The target is a T9SS type A sorting domain-containing protein from Porphyromonas.

Target sequence: MSSIIATGEEPSEEERDEPKEFNEILGDTQIRLYPNSVESVLTISIGSLEDKGKYAIFNMHGSLVLQGSLNHGDTKVDMSRLPAGNYAMRLFIGKEQSTWKIIKK

Starting antibody Fv, numbered sequentially along each chain: VH: EVQLVESGGGLVQPGGSLRLSCAASGFTLSNYLIHWVRQAPGKGLEWVASIDPDDGSTSYADSVKGRFTISADTSKNTAYLQMNSLRAEDTAVYYCARGGYDEDIDVPINREFAYWGQGTLVTVSS VL: DIQMTQSPSSLSASVGDRVTITCRASQSIGFDVAWYQQKPGKAPKLLIYSQIIRASGVPSRFSGSRSGTDFTLTISSLQPEDFATYYCQQTRRAPPTFGQGTKVEIK

Folding the sequences together gives this model.
């Protein structure tokens, strides 16, 4: 069973650059973020955590909407009460940080 | 109150050396990355070097690598930039900088420069 | 190295105007952009980090937005104290790199 789109349109540069999940190396720590489009729960998966870790999620106006500690292994982030839209998630491990786009459906 | 005070700038001939100091107060140096950023007269900002005073790890811009050395003395709460083999293009105001602190999530922020000293001028000229 | 291409290099505006300044990153950097304001003879002042978060004490007329690798600083209603030079900086990868600056002048 397959569906073929015959329009000939190519995805935009932004669409081609968005992964289905995010893989991140923050300092020496491998991090996986999935799914990249969240219905209710975002998983932050960490292989090894030597330092304290935190996450913080901001709406597109820059307001903090969720935060918490990172766990060794999986951290489950309940986004079910957030409105659909784009969010920015900041990750902090030791002195390292990064900020990623999260889409809430 | 977080403060950073640079000193040690001055006039030096090409090929000469200077040592800049960044005296920190209001925070413990080893808890933050410390940076040097320079600005040539009438020009933009250029990152120069960074140090993690906790473990001594350093990084340098390609333009200064091999000539400049960043260091820290945590007992004096002070960072340093040793500048050797100076060139005319090193003429700039040199700032030391530190990241911020996000009170809402209680973390230091090390990649954005929330605190700056007033700068110290280095002029490399015959 | 990640290059930040900032535009325009200068602009003239009146008090009350909406001002936009743009930086384009040479590769994908998420939201990892900071913006600085600098007045003559002074150190830079952090305005915005993670592209969308205002630093403490920064007025709400300053905001940031992102479209792919294009990052925009907006001043919604320019005030007399906002005449300055503005710099973007990517904070994603070493070495940190700055845009060339945008001078905002009174018309």
């Amino acid at each position: 069973m397959s569906s073929i789109i015959a329009t000939g349109e190519e995805p935009s540069e932004e669409e081609r650059d968005e992964p289905k999940e995010f893989n991140e190396i923050l300092g020496d720590t491998q991090i996986r973020l999935y799914p990249n489009s969240v219905e209710s729960v975002l998983t932050i998966s960490i292989g090894s955590l030597e330092d304290k870790g935190k996450y913080a999620i901001f709406n597109m106006h820059g307001s903090l909407v969720l935060q918490g500690s990172l766990n060794h292994g999986d951290t489950k982030v309940d986004m079910s009460r957030l409105p659909a839209g784009n969010y920015a998630m900041r990750l902090f491990i030791g002195k390292e940080q990064s900020t990623w786009k999260i889409i809430k459906k | 109150e977080v403060q950073l005070v640079e000193s040690g700038g001055g006039l030096v001939q090409p090929g000469g050396s200077l040592r800049l100091s960044c005296a920190a107060s209001g925070f413990t140096l080893s808890n933050y990355l410390i940076h040097w950023v320079r600005q040539a007269p009438g020009k933009g900002l250029e990152w120069v070097a960074s140090i993690d005073p906790d473990d001594g790890s350093t990084s340098y811009a390609d333009s200064v690598k091999g000539r400049f050395t960043i260091s820290a003395d945590t007992s004096k709460n002070t960072a340093y930039l040793q500048m050797n083999s100076l060139r005319a293009e090193d003429t700039a105001v040199y700032y030391c900088a530190r990241g911020g602190y996000d009170e809402d999530i209680d973390v230091p922020i090390n990649r954005e420069f929330a605190y700056w000293g007033q700068g110290t001028l280095v002029t490399v000229s015959s | 190295d990640i290059q930040m291409t900032q535009s325009p290099s200068s602009l003239s505006a009146s008090v009350g105007d909406r001002v936009t300044i743009t930086c384009r990153a040479s590769q994908s950097i998420g939201f990892d952009v900071a913006w600085y304001q600098q007045k003559p003879g002074k150190a830079p002042k952090l305005l915005i980090y993670s592209q969308i978060i205002r630093a403490s004490g920064v007025p709400s007329r300053f905001s940031g937005s992102r479209s792919g690798t294009d990052f925009t600083l907006t001043i919604s209603s320019l005030q007399p104290e906002d005449f300055a030079t503005y710099y973007c900086q990517q904070t994603r990868r070493a070495p940190p790199t700055f845009g060339q600056g945008t001078k905002v002048e009174i018309k």

All structures and binding outcomes here are computed, not measured in an assay.

## Design 1: Arginine, leucine and glycines

What happens with heavy Ser30 to Arg and Ile105 to Leu, plus light Asp32 to Gly and Ser50 to Gly? Heavy Ser30's backbone hydrogen-bonds to target Lys95, and Ile105 rests against target Ala56, Leu64, Gln67 and Phe92. The light pair hydrogen-bond to target Thr99, and Ser50 also to target Arg90.

Prediction: This is a poorer predicted binder than the start, which remains the current lead. The heavy replacements keep their contacts, while the glycines only graze the target. Lost hydrogen bonds are a likely cause, though no swap is isolated.

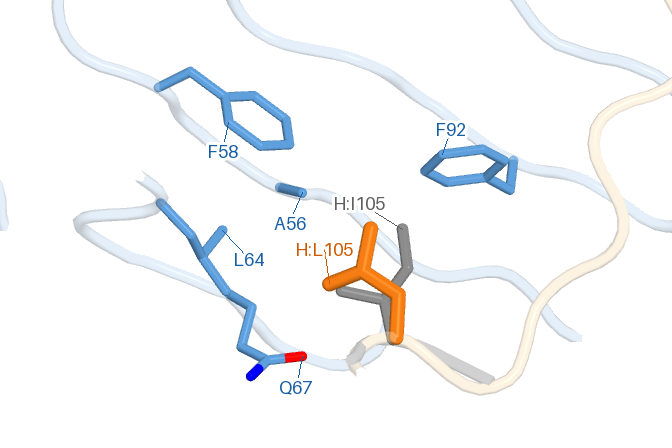
Heavy Ile105 to Leu, with the old side chain gray, the new one orange, and target residues including Leu64 and Phe92 blue. The close-ups each come from a single predicted structure, whose polar contacts are dashed; the text goes by what most predictions agree on, which may be fewer bonds.

## Design 2: Polar and charged side chains

What about heavy Asp106 to Gln and Asn110 to Asp, with light Phe31 to Lys and Ile52 to Gln? Heavy Asp106 brushes target Lys54, and Asn110 hydrogen-bonds to target Lys95 and Gln97. Light Phe31 lies against target Ala88, Thr99 and Lys101, and Ile52 against target Met60 and Gly62.

Prediction: A large predicted loss, with no reliable placement of the antibody. Removing nonpolar packing and putting a positive charge near target Lys101 may both contribute.

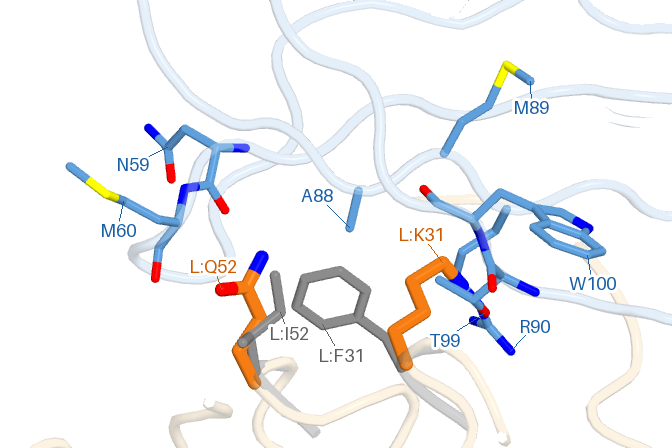
Light Phe31 to Lys and Ile52 to Gln, overlaid on the earlier pose near target Met60, Ala88 and Thr99.

## Design 3: Light Phe31

Does light Phe31 to Ile suit the ring's site on target Ala88, Thr99 and Lys101?

Prediction: The calculation strongly disfavors it. Isoleucine packs only against target Thr99, the antibody shifts, and other light residues lose contacts. A short, branched side chain probably cannot span this patch.

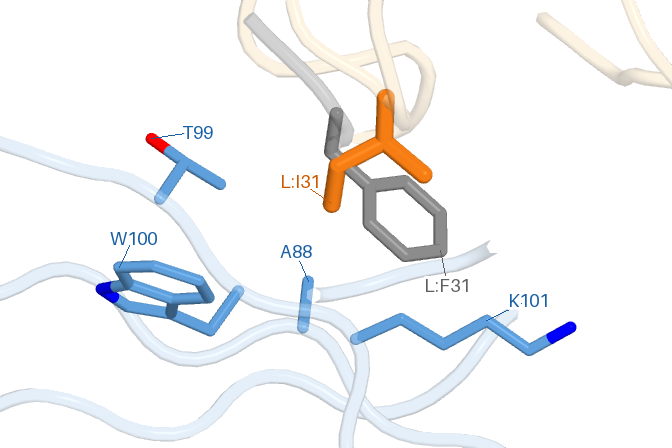
Light Phe31 to Ile beside target Ala88, Thr99, Trp100 and Lys101.

## Design 4: Moving charges

How does heavy Asp52 to Thr fare alongside light Asp32 to Ser, Ser50 to Gly and Ile53 to Lys? Heavy Asp52 forms a salt bridge with target Lys95. Light Asp32 and Ser50 hydrogen-bond to target Thr99, while Ile53 leans on target Phe58.

Prediction: By the model, this design is much less likely to bind, and its position is uncertain. Giving up charge pairing, hydrogen bonding and packing together plausibly costs too much.

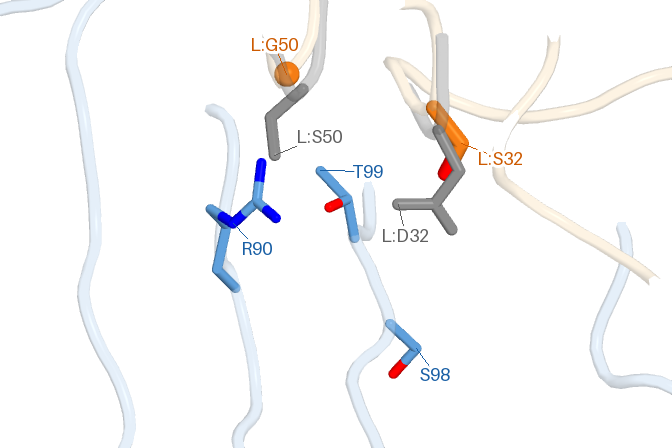
Light Asp32 to Ser and Ser50 to Gly with target Arg90, Ser98 and Thr99.

## Design 5: Heavy Asn31

Heavy Asn31, in CDR-H1, skims target Lys95. What does Asn31 to Ser do?

Prediction: Predicted binding is about the same, and the swap is not kept. Serine makes similarly faint contact, suggesting that neither side chain contributes much.

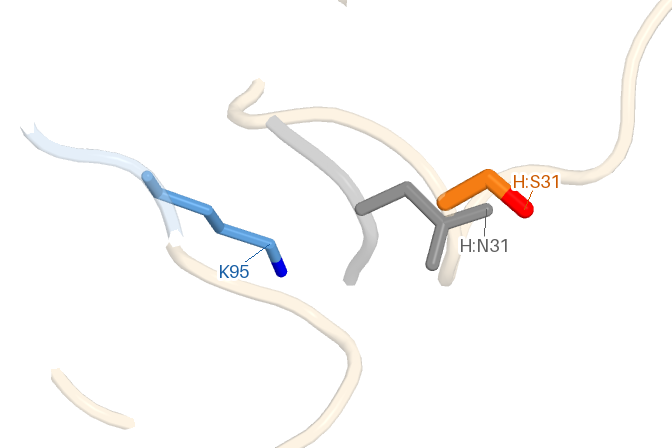
Heavy Asn31 to Ser near target Lys95.

## Design 6: Light Asp32

Light Asp32, in CDR-L1, sits against target Ser98 and Thr99, hydrogen-bonding to the latter's backbone and side chain. How does Asp32 to Thr compare?

Prediction: A predicted loss. Threonine hardly reaches either residue, and the antibody moves, shedding contacts in both chains. Its hydroxyl seems a poor substitute for the hydrogen-bond-accepting carboxylate.

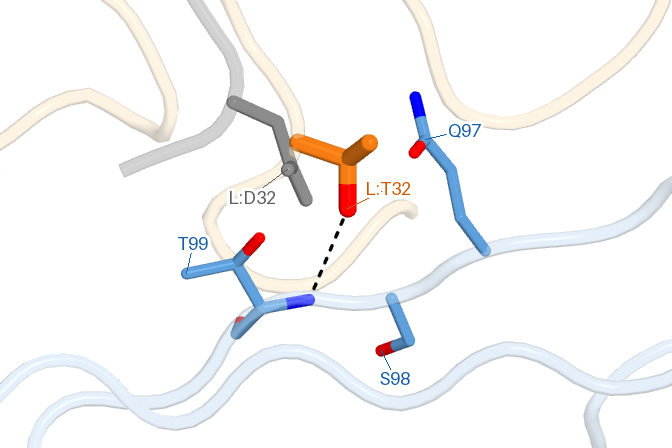
Light Asp32 to Thr alongside target Gln97, Ser98 and Thr99.

## Design 7: Light Phe31 revisited

What if light Phe31 to Met replaces the ring that covers target Ala88, Thr99 and Lys101?

Prediction: The calculation finds little difference, so the current lead stays. Methionine lies along target Thr99, Trp100 and Lys101, and its backbone hydrogen-bonds to that of Thr99. Set beside isoleucine, this suggests that nonpolar reach matters more than aromaticity.

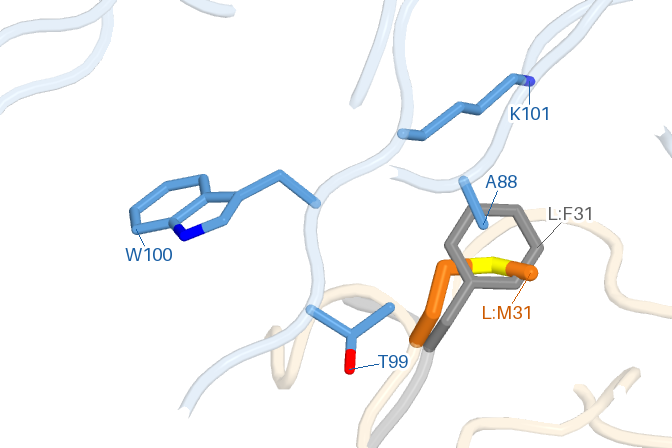
Light Phe31 to Met with target Ala88, Thr99, Trp100 and Lys101.

## Design 8: Swaps across four loops

What follows from heavy Leu33 to Trp and Ile105 to His, plus light Ile52 to Gln and Arg92 to Val? Heavy Leu33 touches target Lys95, and Ile105 the patch around target Phe92. Light Ile52 meets target Met60 and Gly62, while Arg92 pairs with target Glu24.

Prediction: The result is a far poorer predicted binder, without a dependable pose. More polar residues on nonpolar patches and a missing salt bridge could explain it, but their effects cannot be separated.

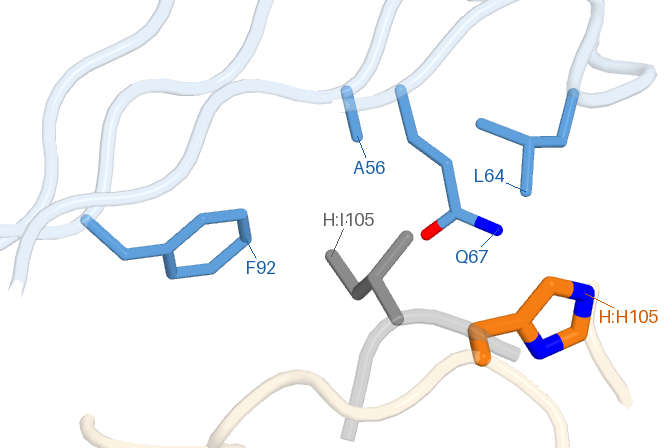
Heavy Ile105 to His with target Ala56, Leu64, Gln67 and Phe92.

## Design 9: Light Ile53

Light Ile53, in CDR-L2, contacts target Phe58. What is the effect of Ile53 to Ala?

Prediction: It is disfavored by the calculation. Alanine loses that contact and only brushes target Gly62, probably because a methyl group covers too little nonpolar surface.

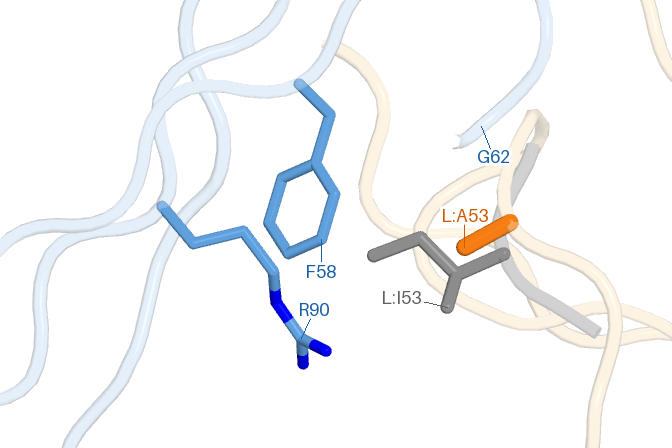
Light Ile53 to Ala near target Phe58, Gly62 and Arg90.

## Design 10: Heavy Ile105

Heavy Ile105, in CDR-H3, nestles among target Ala56, Leu64, Gln67 and Phe92, its backbone hydrogen-bonded to target Lys54. How does Ile105 to Trp fare?

Prediction: By the model, binding is less likely. Tryptophan settles against target Phe58 and Leu64, the antibody shifts, and hydrogen bonds to target Lys54, Gln67 and Lys95 disappear. The ring appears too bulky for the original site.

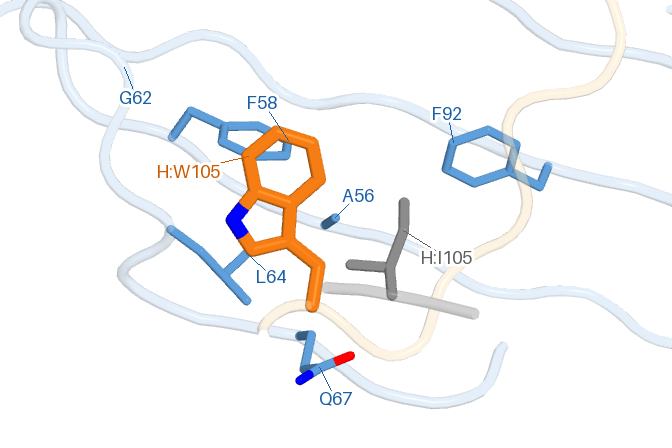
Heavy Ile105 to Trp among target Phe58, Leu64, Gln67 and Phe92.

## Design 11: CDR-H3, L1 and L2

What comes of heavy Asp102 to Ile and Asn110 to Asp, with light Gly30 to Asn and Arg54 to Pro? Heavy Asp102 grazes target Phe58 and Arg90, while Asn110 hydrogen-bonds to target Lys95 and Gln97. Light Gly30 skims target Thr99, and Arg54 has no consistent partner.

Prediction: A predicted gain, making this the current lead. In a shifted pose, heavy Ile102 packs against target Phe58 and Phe92, and heavy Asp110 hydrogen-bonds to target Gln97. Light Asn30 hydrogen-bonds to target Glu24 and Ser98 and touches Trp100, while light Pro54 meets target Met60 and His61. Heavy Asp55 also gains a salt bridge to target Lys95.

Engaging nearly idle positions probably outweighs the contacts lost elsewhere, though no single swap can take the credit.

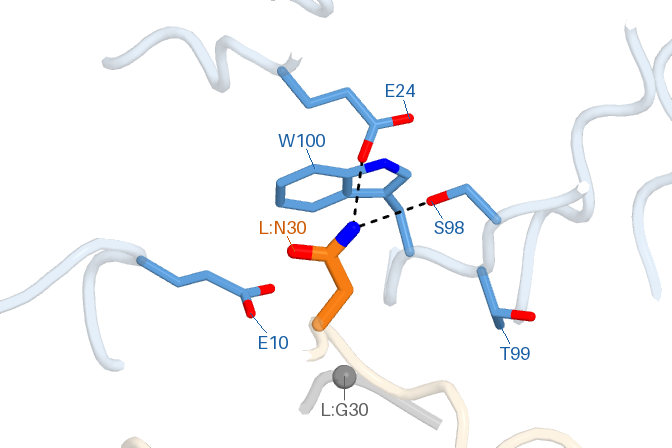
Light Gly30 to Asn beside target Glu24, Ser98, Thr99 and Trp100.

## Design 12: Heavy Asp55

Heavy Asp55, in CDR-H2, now pairs with target Lys95. What does lengthening it, Asp55 to Glu, do?

Prediction: The model has no clear preference, so aspartate stays. Glutamate finds no regular partner, and heavy Asp52 also loses its bridge to target Lys95. These charge pairs may add little overall.

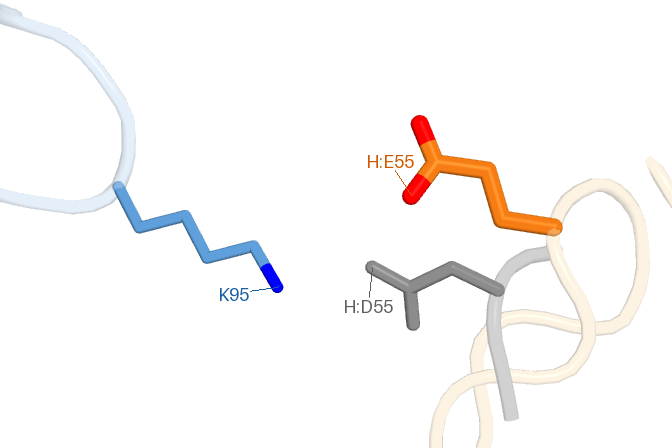
Heavy Asp55 to Glu with target Lys95.

## Design 13: Heavy Val107

Heavy Val107, in CDR-H3, rests on target Lys54 and Phe92. What happens with Val107 to Ala?

Prediction: This is a poorer predicted binder than the current lead. Alanine merely grazes target Arg90, and contacts slip elsewhere, including heavy Ile109's packing on that arginine. Valine's bulk likely helps seat the loop.

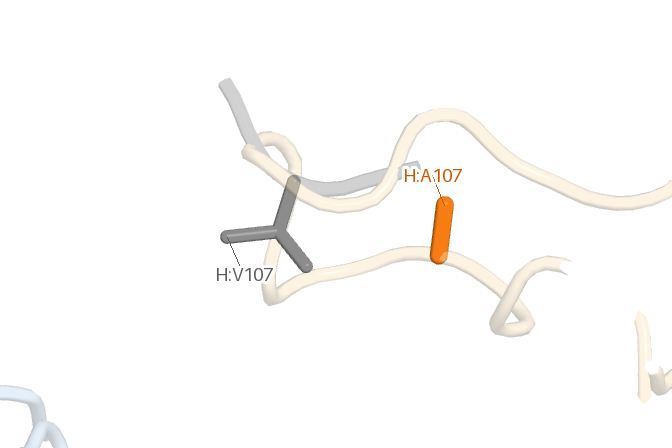
Heavy Val107 to Ala, with the old binder overlaid on the new pose and no target residue close enough to draw.

## Design 14: Light Arg92

Light Arg92, in CDR-L3, forms a salt bridge with target Glu24 and a hydrogen bond with target Ser98. How does Arg92 to Lys compare?

Prediction: The calculation favors it, and the swap joins the current lead. Lysine keeps the bridge but drops the hydrogen bond. Light Thr91's backbone gains a hydrogen bond to target Gln97, while light Ile53 leaves target Phe58. The slimmer cation may let the loop settle more comfortably.

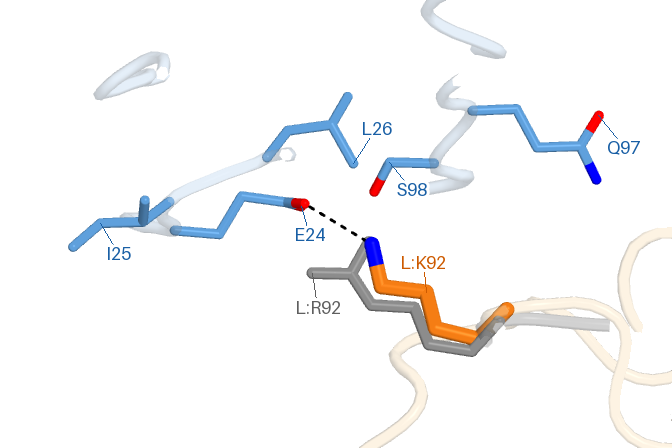
Light Arg92 to Lys near target Glu24, Gln97 and Ser98.

## Design 15: Heavy Leu33

Heavy Leu33, in CDR-H1, makes no lasting target contact in the current lead. What does Leu33 to Phe do?

Prediction: It gives a better predicted binder and is kept. Phenylalanine has no consistent target partner either, so the contacts do not explain the gain.

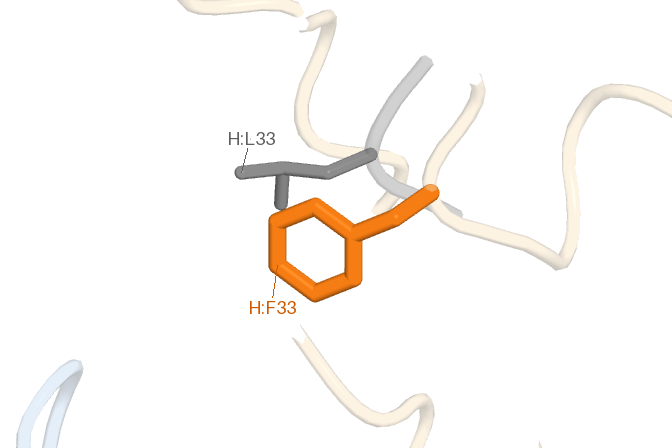
Heavy Leu33 to Phe, with no target residue close enough to draw.

## What this target wants

Design 15 is the best overall, a far better predicted binder than the start, with a confidently modelled interface. It carries heavy Leu33 to Phe, Asp102 to Ile and Asn110 to Asp, plus light Gly30 to Asn, Arg54 to Pro and Arg92 to Lys.

Final sequence: VH: EVQLVESGGGLVQPGGSLRLSCAASGFTLSNYFIHWVRQAPGKGLEWVASIDPDDGSTSYADSVKGRFTISADTSKNTAYLQMNSLRAEDTAVYYCARGGYIEDIDVPIDREFAYWGQGTLVTVSS VL: DIQMTQSPSSLSASVGDRVTITCRASQSINFDVAWYQQKPGKAPKLLIYSQIIPASGVPSRFSGSRSGTDFTLTISSLQPEDFATYYCQQTKRAPPTFGQGTKVEIK

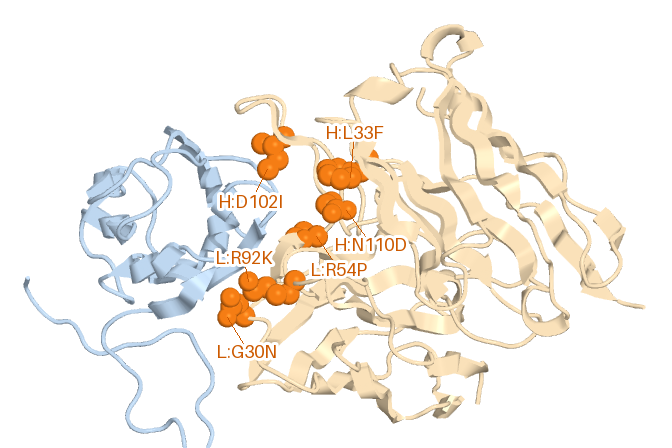
The whole final complex, with the target pale blue, the binder pale orange and side chains that differ from the start as orange spheres.

The predictions favor medium-sized nonpolar side chains at heavy 102, 105 and 107, over the target strands bearing Phe58 and Phe92. Light Ile52, Ile53 and Pro54 extend that cover around target Met60 and His61.

Along the target strand from Gln97 to Lys101, they favor a far-reaching nonpolar residue, Phe or Met, at light 31 and aspartate at light 32. Light Asn30 and Ser50 add hydrogen bonds, although, like heavy 102 and light 52 and 54, these positions are never varied alone. At light 92, lysine is preferred to arginine opposite target Glu24. Heavy Glu112 pairs with target Arg90, while the salt bridges to target Lys95 look more dispensable. Phenylalanine is favored at heavy 33 for reasons that remain unclear.

The calculations disfavor alanine at light 53 or heavy 107, tryptophan at heavy 105, and the short, branched isoleucine at light 31 or threonine at light 32. They also strongly disfavor the combinations that put polar or charged residues in place of nonpolar contacts.